Designing a nanobody against Altered inheritance of mitochondria protein 1

The starting design is a 119-residue nanobody that sits with all three CDR loops against Altered inheritance of mitochondria protein 1 from Hypocreales. Every structure and binding outcome here comes from a model's prediction, and none from an experiment.

Target sequence: MLSAIYRPRTLLLTRRAPIPPPRRPYTAPPRPQPSPPETPSMSPAEESIAERLRRVLHPTELLVRDVSGGCGSMYAIDIASPAFRGASILKQQRMVNAALGDVMRGWHGLQLNTRVSE

Starting nanobody: QVQLVESGGGLVQAGGSLRLSCGASGTIDDILNMGWYRQASGKQRELVASIIGYISTVYADSVKGRFTISRDNAKNTVYLQMNSLKPEDTAVYYCKAVILRGDSIEEYWGQGTQVTVSS

The predicted pose of the binder on its target:
Amino acid sequence: MLSAIYRPRTLLLTRRAPIPPPRRPYTAPPRPQPSPPETPSMSPAEESIAERLRRVLHPTELLVRDVSGGCGSMYAIDIASPAFRGASILKQQRMVNAALGDVMRGWHGLQLNTRVSE
Amino acid sequence: QVQLVESGGGLVQAGGSLRLSCGASGTIDDILNMGWYRQASGKQRELVASIIGYISTVYADSVKGRFTISRDNAKNTVYLQMNSLKPEDTAVYYCKAVILRGDSIEEYWGQGTQVTVSS
Repeated sequence: MLSAIYRPRTLLLTRRAPIPPPRRPYTAPPRPQPSPPETPSMSPAEESIAERLRRVLHPTELLVRDVSGGCGSMYAIDIASPAFRGASILKQQRMVNAALGDVMRGWHGLQLNTRVSE
Repeated sequence: QVQLVESGGGLVQAGGSLRLSCGASGTIDDILNMGWYRQASGKQRELVASIIGYISTVYADSVKGRFTISRDNAKNTVYLQMNSLKPEDTAVYYCKAVILRGDSIEEYWGQGTQVTVSS
């Protein structure tokens, strides 16, 4: 039950102790770069790529990750868009490549998954 | 080459309605999306509504329930029905089309049409 917590969630407070201190561990200073599996935040480069894809394809689901260890040379992209309706898998990939355009110049690889969405 | 021509803007009192239209002409291959953006004075251009593919729609939160986008595919024309207009809707409204041509994305913009909503 209480794996996340040195403390009290339910708090919490059945001990009749004084009110717990204000905001316990969850008010700690901002963490450095997040761990890979727990907080999927995007770098400025990943966000720039995502914004470009949003403008062109209006995806309902989008994930962009640098999988080159931060070098910006390999990306994994998972994208669902209504714009893909009626398009073969190859055409969907062509649409993404066209949307990325010159941004892909210098990339060593792209892991791309596409699917149609509503 | 594609050209977009907007019409239907004007001056209207708050609570009123306007209907914008945007006709696309020229060499029209695969239209990925078509829709409307607006730019109020001194502000960034923002998405208002778009049709993605042929039937999926997206709306800015500020216009949901008041604006309706539709498309006549035979005429390559999109319409924006704007109801319950507010002074905050005052802006230049631009039509945009995103087209896949070959291996390239081409984006086209109209010249814009002014919408002014008076209190």

Residues are numbered consecutively along each chain, without an antibody numbering scheme. In the binder's CDR1, D30 forms a salt bridge with the target's K91, and L32 rests against M95 on the same helix. The binder's N33 hydrogen-bonds to the backbone of the target's V56 and lies against its H58. In CDR2, I52 covers the target's H58, P82 and A83, while S56 meets P82 and hydrogen-bonds to the backbone of E118. From CDR3, I105 fills a hydrophobic patch made by the target's V56, A98 and A99.

Each round mutates the template, meaning the best design so far, and is judged against it.

1. What happens when CDR1 takes D30N and L32M together? Predicted affinity decreases sharply. In the template, D30 pairs with the target's K91 and L32 lies against its M95, but the model cannot place the variant with confidence. Asparagine gives up the charge that a salt bridge needs, and methionine replaces a compact, branched side chain with a longer, more flexible one. Either could be responsible, and this round cannot separate them.

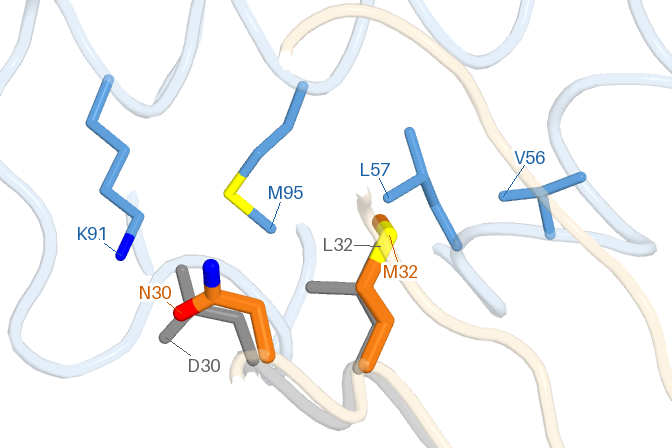
The binder's L32M and D30N are shown beside the target's V56, L57, K91 and M95, with old side chains in gray, new ones in orange and target residues in blue. Throughout, dashed lines are the polar contacts of just the one model drawn; the description keeps to bonds found in a majority of the models.

2. What does S104T do in CDR3? Computed binding stays about level. Serine only grazes the target's A98, and threonine does the same, so the added methyl group seems to find nothing useful to cover. The template keeps S104.

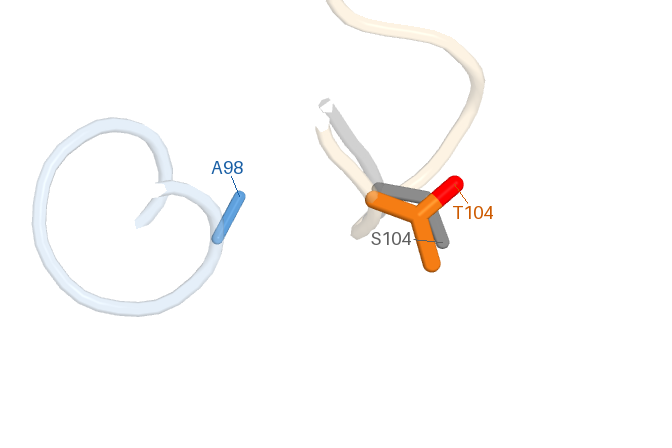
The binder's S104T is shown near the target's A98.

3. How does the design fare with I55V in CDR2 and L100E in CDR3? It is far less likely to bind, by the model, and has no reliable docked structure. Beforehand, the binder's I55 just brushes the target's R85, and L100 sits loosely over the target's K91, R94, M95 and A98. Glutamate might look suited to a lysine and an arginine, but it also brings a charge up to methionine and alanine. That is a plausible cost, although I55V may share the blame. Both mutations are dropped.

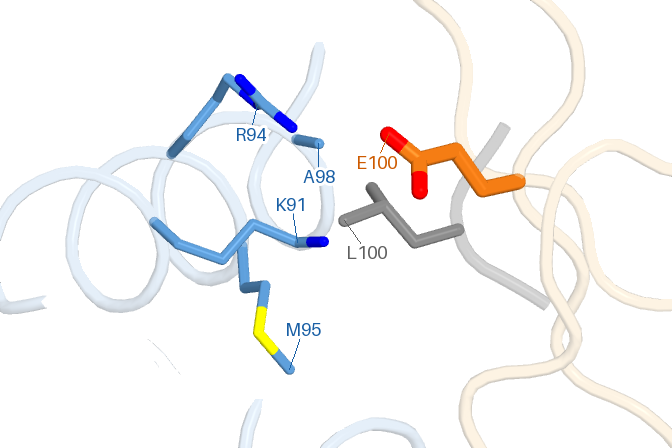
The binder's L100E is shown with the target's K91, R94, M95 and A98.

4. And if the same leucine becomes tyrosine, L100Y? Predicted affinity increases. Where leucine made only glancing contact, tyrosine settles firmly against the target's K91, R94, M95 and A98. Lysine and arginine have long hydrocarbon stems beneath their charged tips, and a flat ring can cover those stems along with the methionine and alanine. This fuller fit probably explains the gain, and Y100 enters the template.

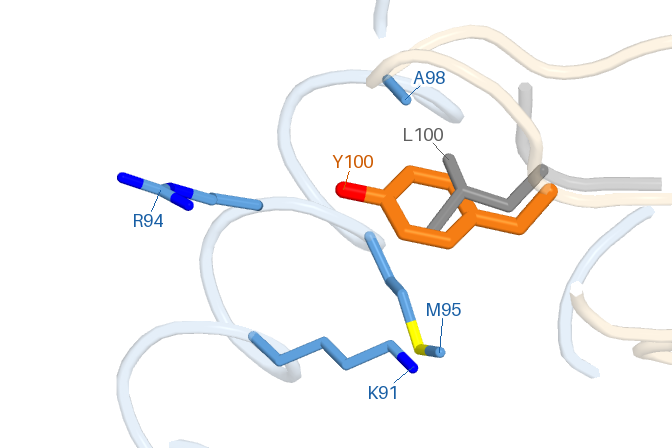
The binder's L100Y is shown against the target's K91, R94, M95 and A98.

5. What follows from pairing V58R in CDR2 with Y100S? Computed binding goes down steeply, and the model no longer settles on a trustworthy complex. Serine is too small to cover the target helix from K91 to A98 as the tyrosine does. Arginine, meanwhile, puts a long, charged side chain where the binder's V58 lightly met the target's H58. Losing the ring is a likely cause, but the arginine's share is unknown. The template stands.

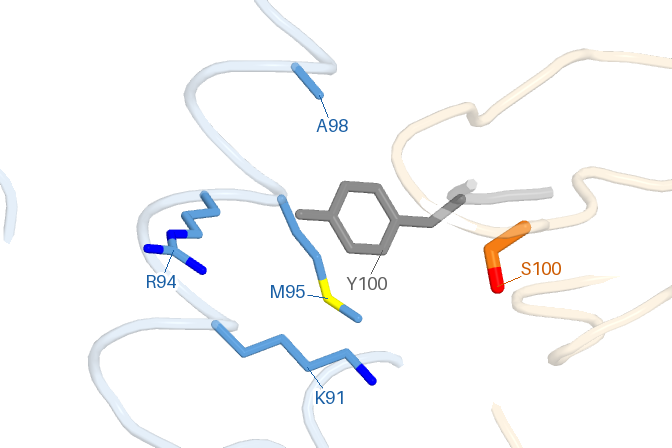
The binder's Y100S is shown with the target's K91, R94, M95 and A98, with the variant laid onto the earlier design's pose.

6. What about a tryptophan in CDR1, L32W? The variant is much less likely to bind, by the model. Leucine nestles against the target's M95, whereas with tryptophan the binder's placement becomes uncertain. This mutation comes alone, so the loss belongs to position 32. The double ring is presumably too bulky for the space, and L32 stays.

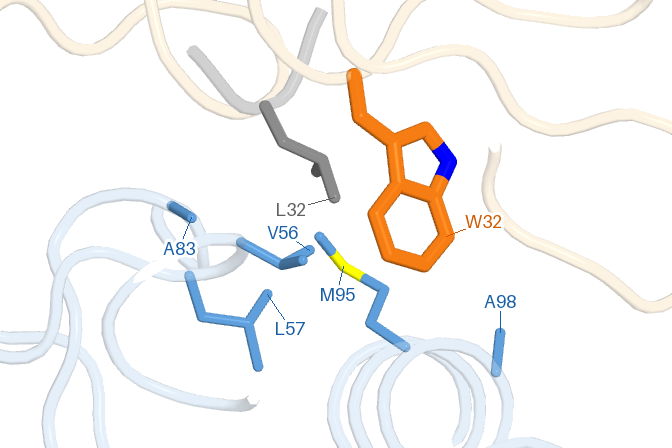
The binder's L32W is shown among the target's V56, L57, A83, M95 and A98.

7. How do L32Y and Y100W behave as a pair? Predicted affinity decreases by a wide margin, again without a dependable model of the complex. The binder's L32 and Y100 both lean on the target's M95, so enlarging both may crowd one stretch of helix. Tyrosine at 32 could fail as tryptophan did there, which leaves W100 unjudged in its own right. Neither is kept.

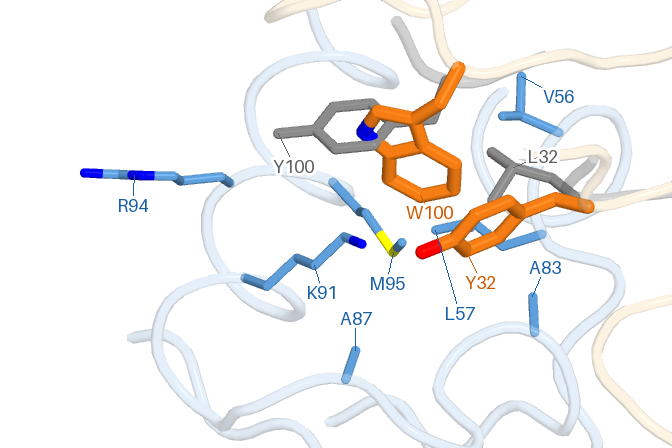
The binder's Y100W and L32Y are shown with the target's V56, L57, A83, A87, K91, R94 and M95, with the variant laid onto the earlier design's pose.

8. What comes of I55D and V58M, both in CDR2? Computed binding goes up. The binder's I55 has no lasting contact in this template, while D55 forms a salt bridge with the target's R85. The binder's M58 lies properly against the target's H58, which the shorter valine scarcely reached. A further salt bridge appears between the binder's D103 and the target's R94. Charge pairing and longer reach both make chemical sense, though neither mutation can claim the gain alone. Both join the template.

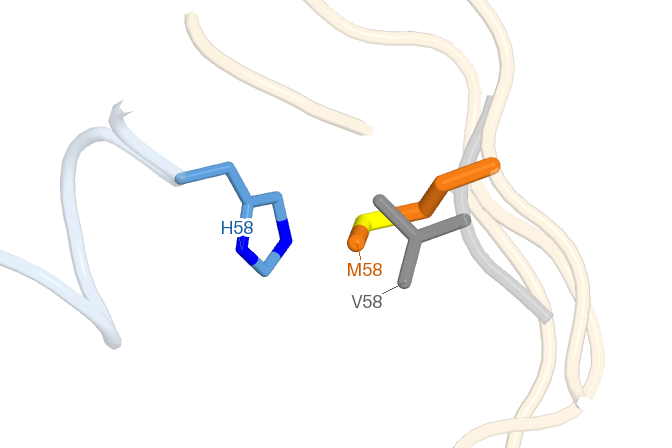
The binder's V58M is shown beside the target's H58.

9. With CDR2 altered, what does L32W do now? Predicted affinity decreases greatly. This time there is a structure to read, in which tryptophan reaches beyond the target's M95 to its V56 and L57. However, the binder's Y100 loses its hold on the target's K91, R94 and M95. The large ring appears to win its own contacts at the expense of a more valuable neighbor, and the template retains leucine.

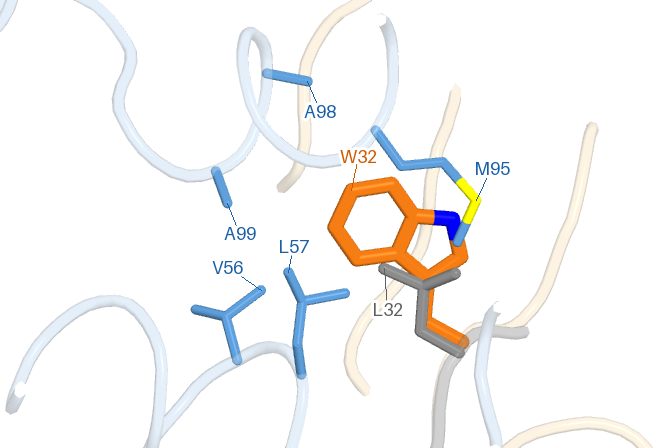
The binder's L32W is shown with the target's V56, L57, M95, A98 and A99.

10. What is the effect of trimming a CDR3 side chain with I105V? The design is about as likely to bind as before, by the model. Valine, one carbon smaller, still covers the target's V56, A98 and A99. Elsewhere, the binder's L32 slips off the target's M95 and its Y54 leaves the target's R85, with no evident net cost. The patch seems to accept either branched side chain, and I105 remains.

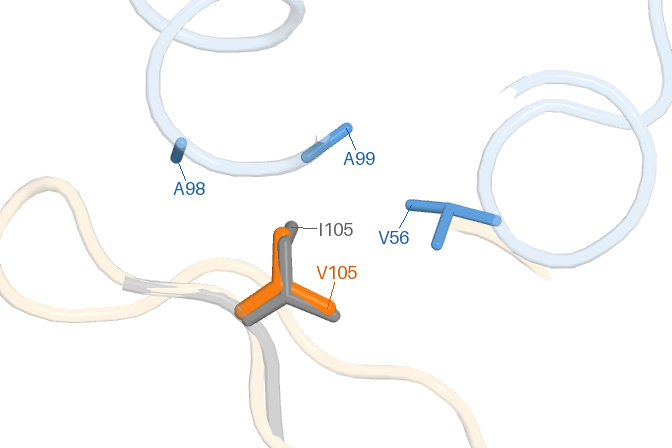
The binder's I105V is shown against the target's V56, A98 and A99.

11. Where do I31L in CDR1 and Y54R in CDR2 take the design? Predicted affinity increases. Neither isoleucine nor leucine at 31 keeps a consistent contact with the target. At 54, a tyrosine resting on the target's R85 gives way to an arginine near that same residue, bringing two positive charges together. The contacts do not explain this gain. The neighboring D55 may soften the repulsion, or L31 may help shape its loop, but these are guesses. Both mutations are carried forward.

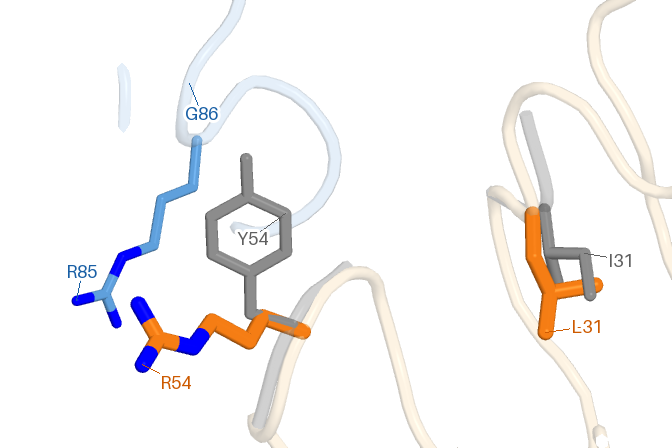
The binder's Y54R and I31L are shown with the target's R85 and G86.

12. What if position 100 returns to its original residue, Y100L? Computed binding goes down. Leucine no longer reaches the target's K91 and only skims R94, M95 and A98, all of which tyrosine covered well. A hydrogen bond from the binder's S50 to the target's H58 also disappears. This mirrors round 4 and supports the idea that the helix needs a broader surface than leucine offers. Y100 stays.

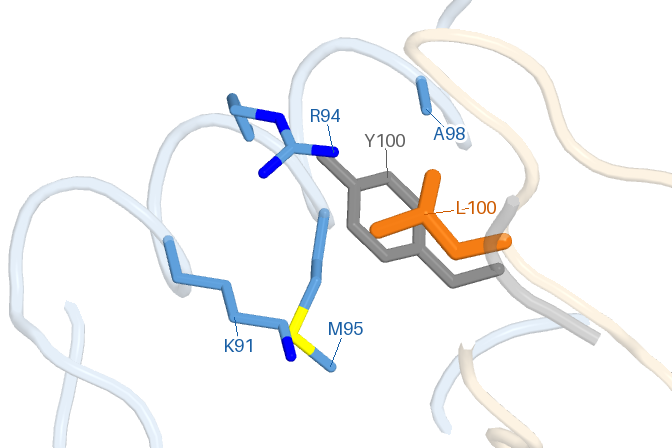
The binder's Y100L is shown with the target's K91, R94, M95 and A98.

13. How does the present template respond to L32W? The variant is less likely to bind, by the model, though the drop is milder than in rounds 6 and 9. Tryptophan keeps the target's M95 and adds V56, L57 and A99. In exchange, the binder's Y100 parts from the target's R94, and its I105 from the target's A99. Once more the ring seems to intrude on surface that CDR3 already uses, so the mutation is set aside.

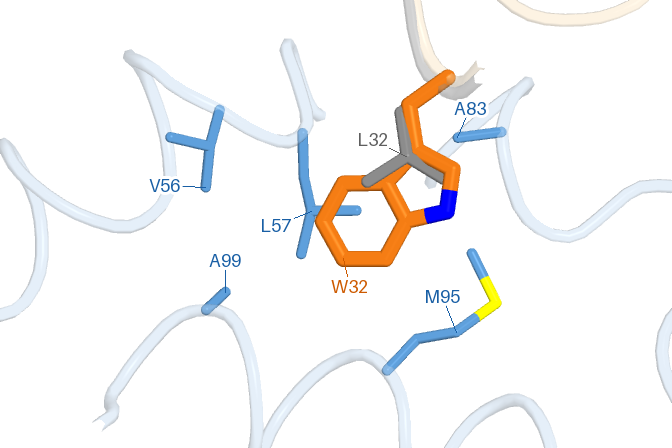
The binder's L32W is shown among the target's V56, L57, A83, M95 and A99.

14. What do I99L and I105V do together in CDR3? Predicted affinity decreases. The binder's residue 99 has no persistent target contact in either form, and V105 covers the target's V56, A98 and A99 as isoleucine did. The binder's L32 shifts from the target's M95 to its L57. Since I105V alone made little difference in round 10, suspicion falls on I99L, perhaps through the shape of the loop. The template has changed since then, however, so this remains an inference. Both isoleucines are retained.

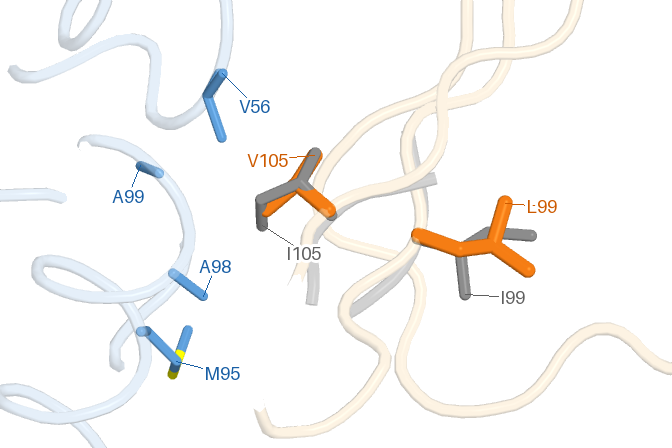
The binder's I105V and I99L are shown with the target's V56, M95, A98 and A99.

15. What does S104T do in this later setting? Computed binding is essentially unchanged. As in round 2, both serine and threonine make only marginal contact with the target's A98, which suggests that this position lies at the rim of the interface. The template is left as it is.

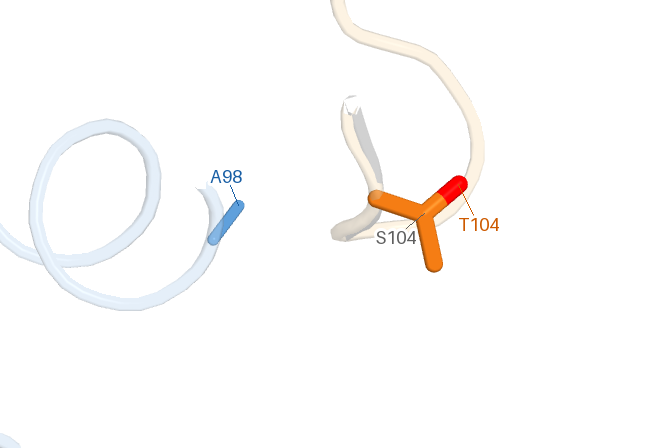
The binder's S104T is shown beside the target's A98.

16. What happens when CDR1 trades a polar side chain for a hydrophobic one, N33I? The design becomes less likely to bind, by the model. Isoleucine lies against the target's V56, L57 and H58, but cannot make asparagine's side-chain hydrogen bond to the V56 backbone. New contacts do form: the binder's Y37 hydrogen-bonds to the target's H58, its L47 leans on that histidine, and its K96 hydrogen-bonds to the backbone of the target's R55. Meanwhile, the salt bridge from the binder's D30 to the target's K91 breaks. The polar contacts lost apparently outweigh the gains, and N33 stays.

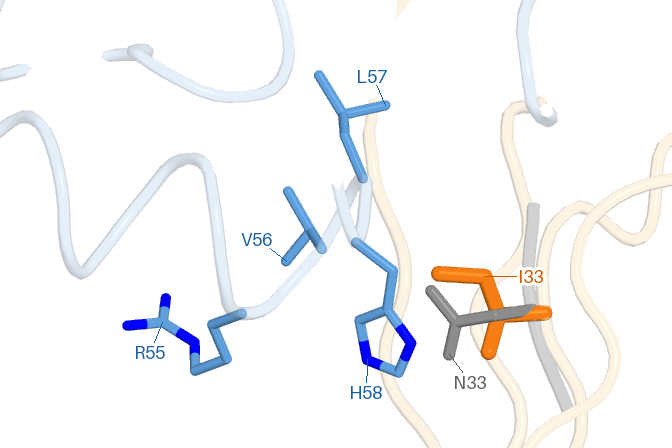
The binder's N33I is shown with the target's R55, V56, L57 and H58.

The best design overall is the template from round 11, carrying I31L, Y54R, I55D, V58M and L100Y. By the model, it is far more likely to bind than the starting nanobody, and its interface is predicted with confidence.

Final nanobody: QVQLVESGGGLVQAGGSLRLSCGASGTIDDLLNMGWYRQASGKQRELVASIIGRDSTMYADSVKGRFTISRDNAKNTVYLQMNSLKPEDTAVYYCKAVIYRGDSIEEYWGQGTQVTVSS

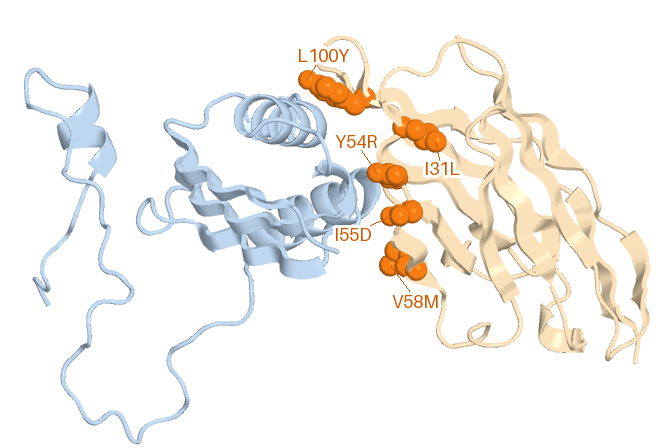
The whole final complex is shown with the target in pale blue, the binder in pale orange and the side chains that differ from the start as orange spheres.

What, then, does this target want from a binder? The predictions favor well-fitted coverage of its helix from K91 to A99. That means tyrosine at binder position 100, the clearest single gain, with a compact leucine at 32 and isoleucine or valine at 105. Beside these, the binder's V98 covers the target's V56, and asparagine at 33 supplies a hydrogen bond to that residue's backbone.

Around the target's H58, the favored design places hydrophobic I52 and M58 and a hydrogen-bonding S50, with I52 and S56 also meeting the target's P82. Its acidic residues answer the target's positive charges: D30 pairs with K91, D55 with R85 and E107 with R55. These pairings were never tested one at a time. The binder's R54 and K96 sit near the target's R85 and R55, so some repulsion seems tolerated, without being a feature to copy.

The predictions argue against tryptophan at 32, a return to leucine at 100 and isoleucine at 33. Methionine or tyrosine at 32, and glutamate, serine or tryptophan at 100, also call for caution, though each lost only in combination with another mutation. Above all, they disfavor new contacts that come at the cost of the binder's Y100 or the polar anchors of CDR1.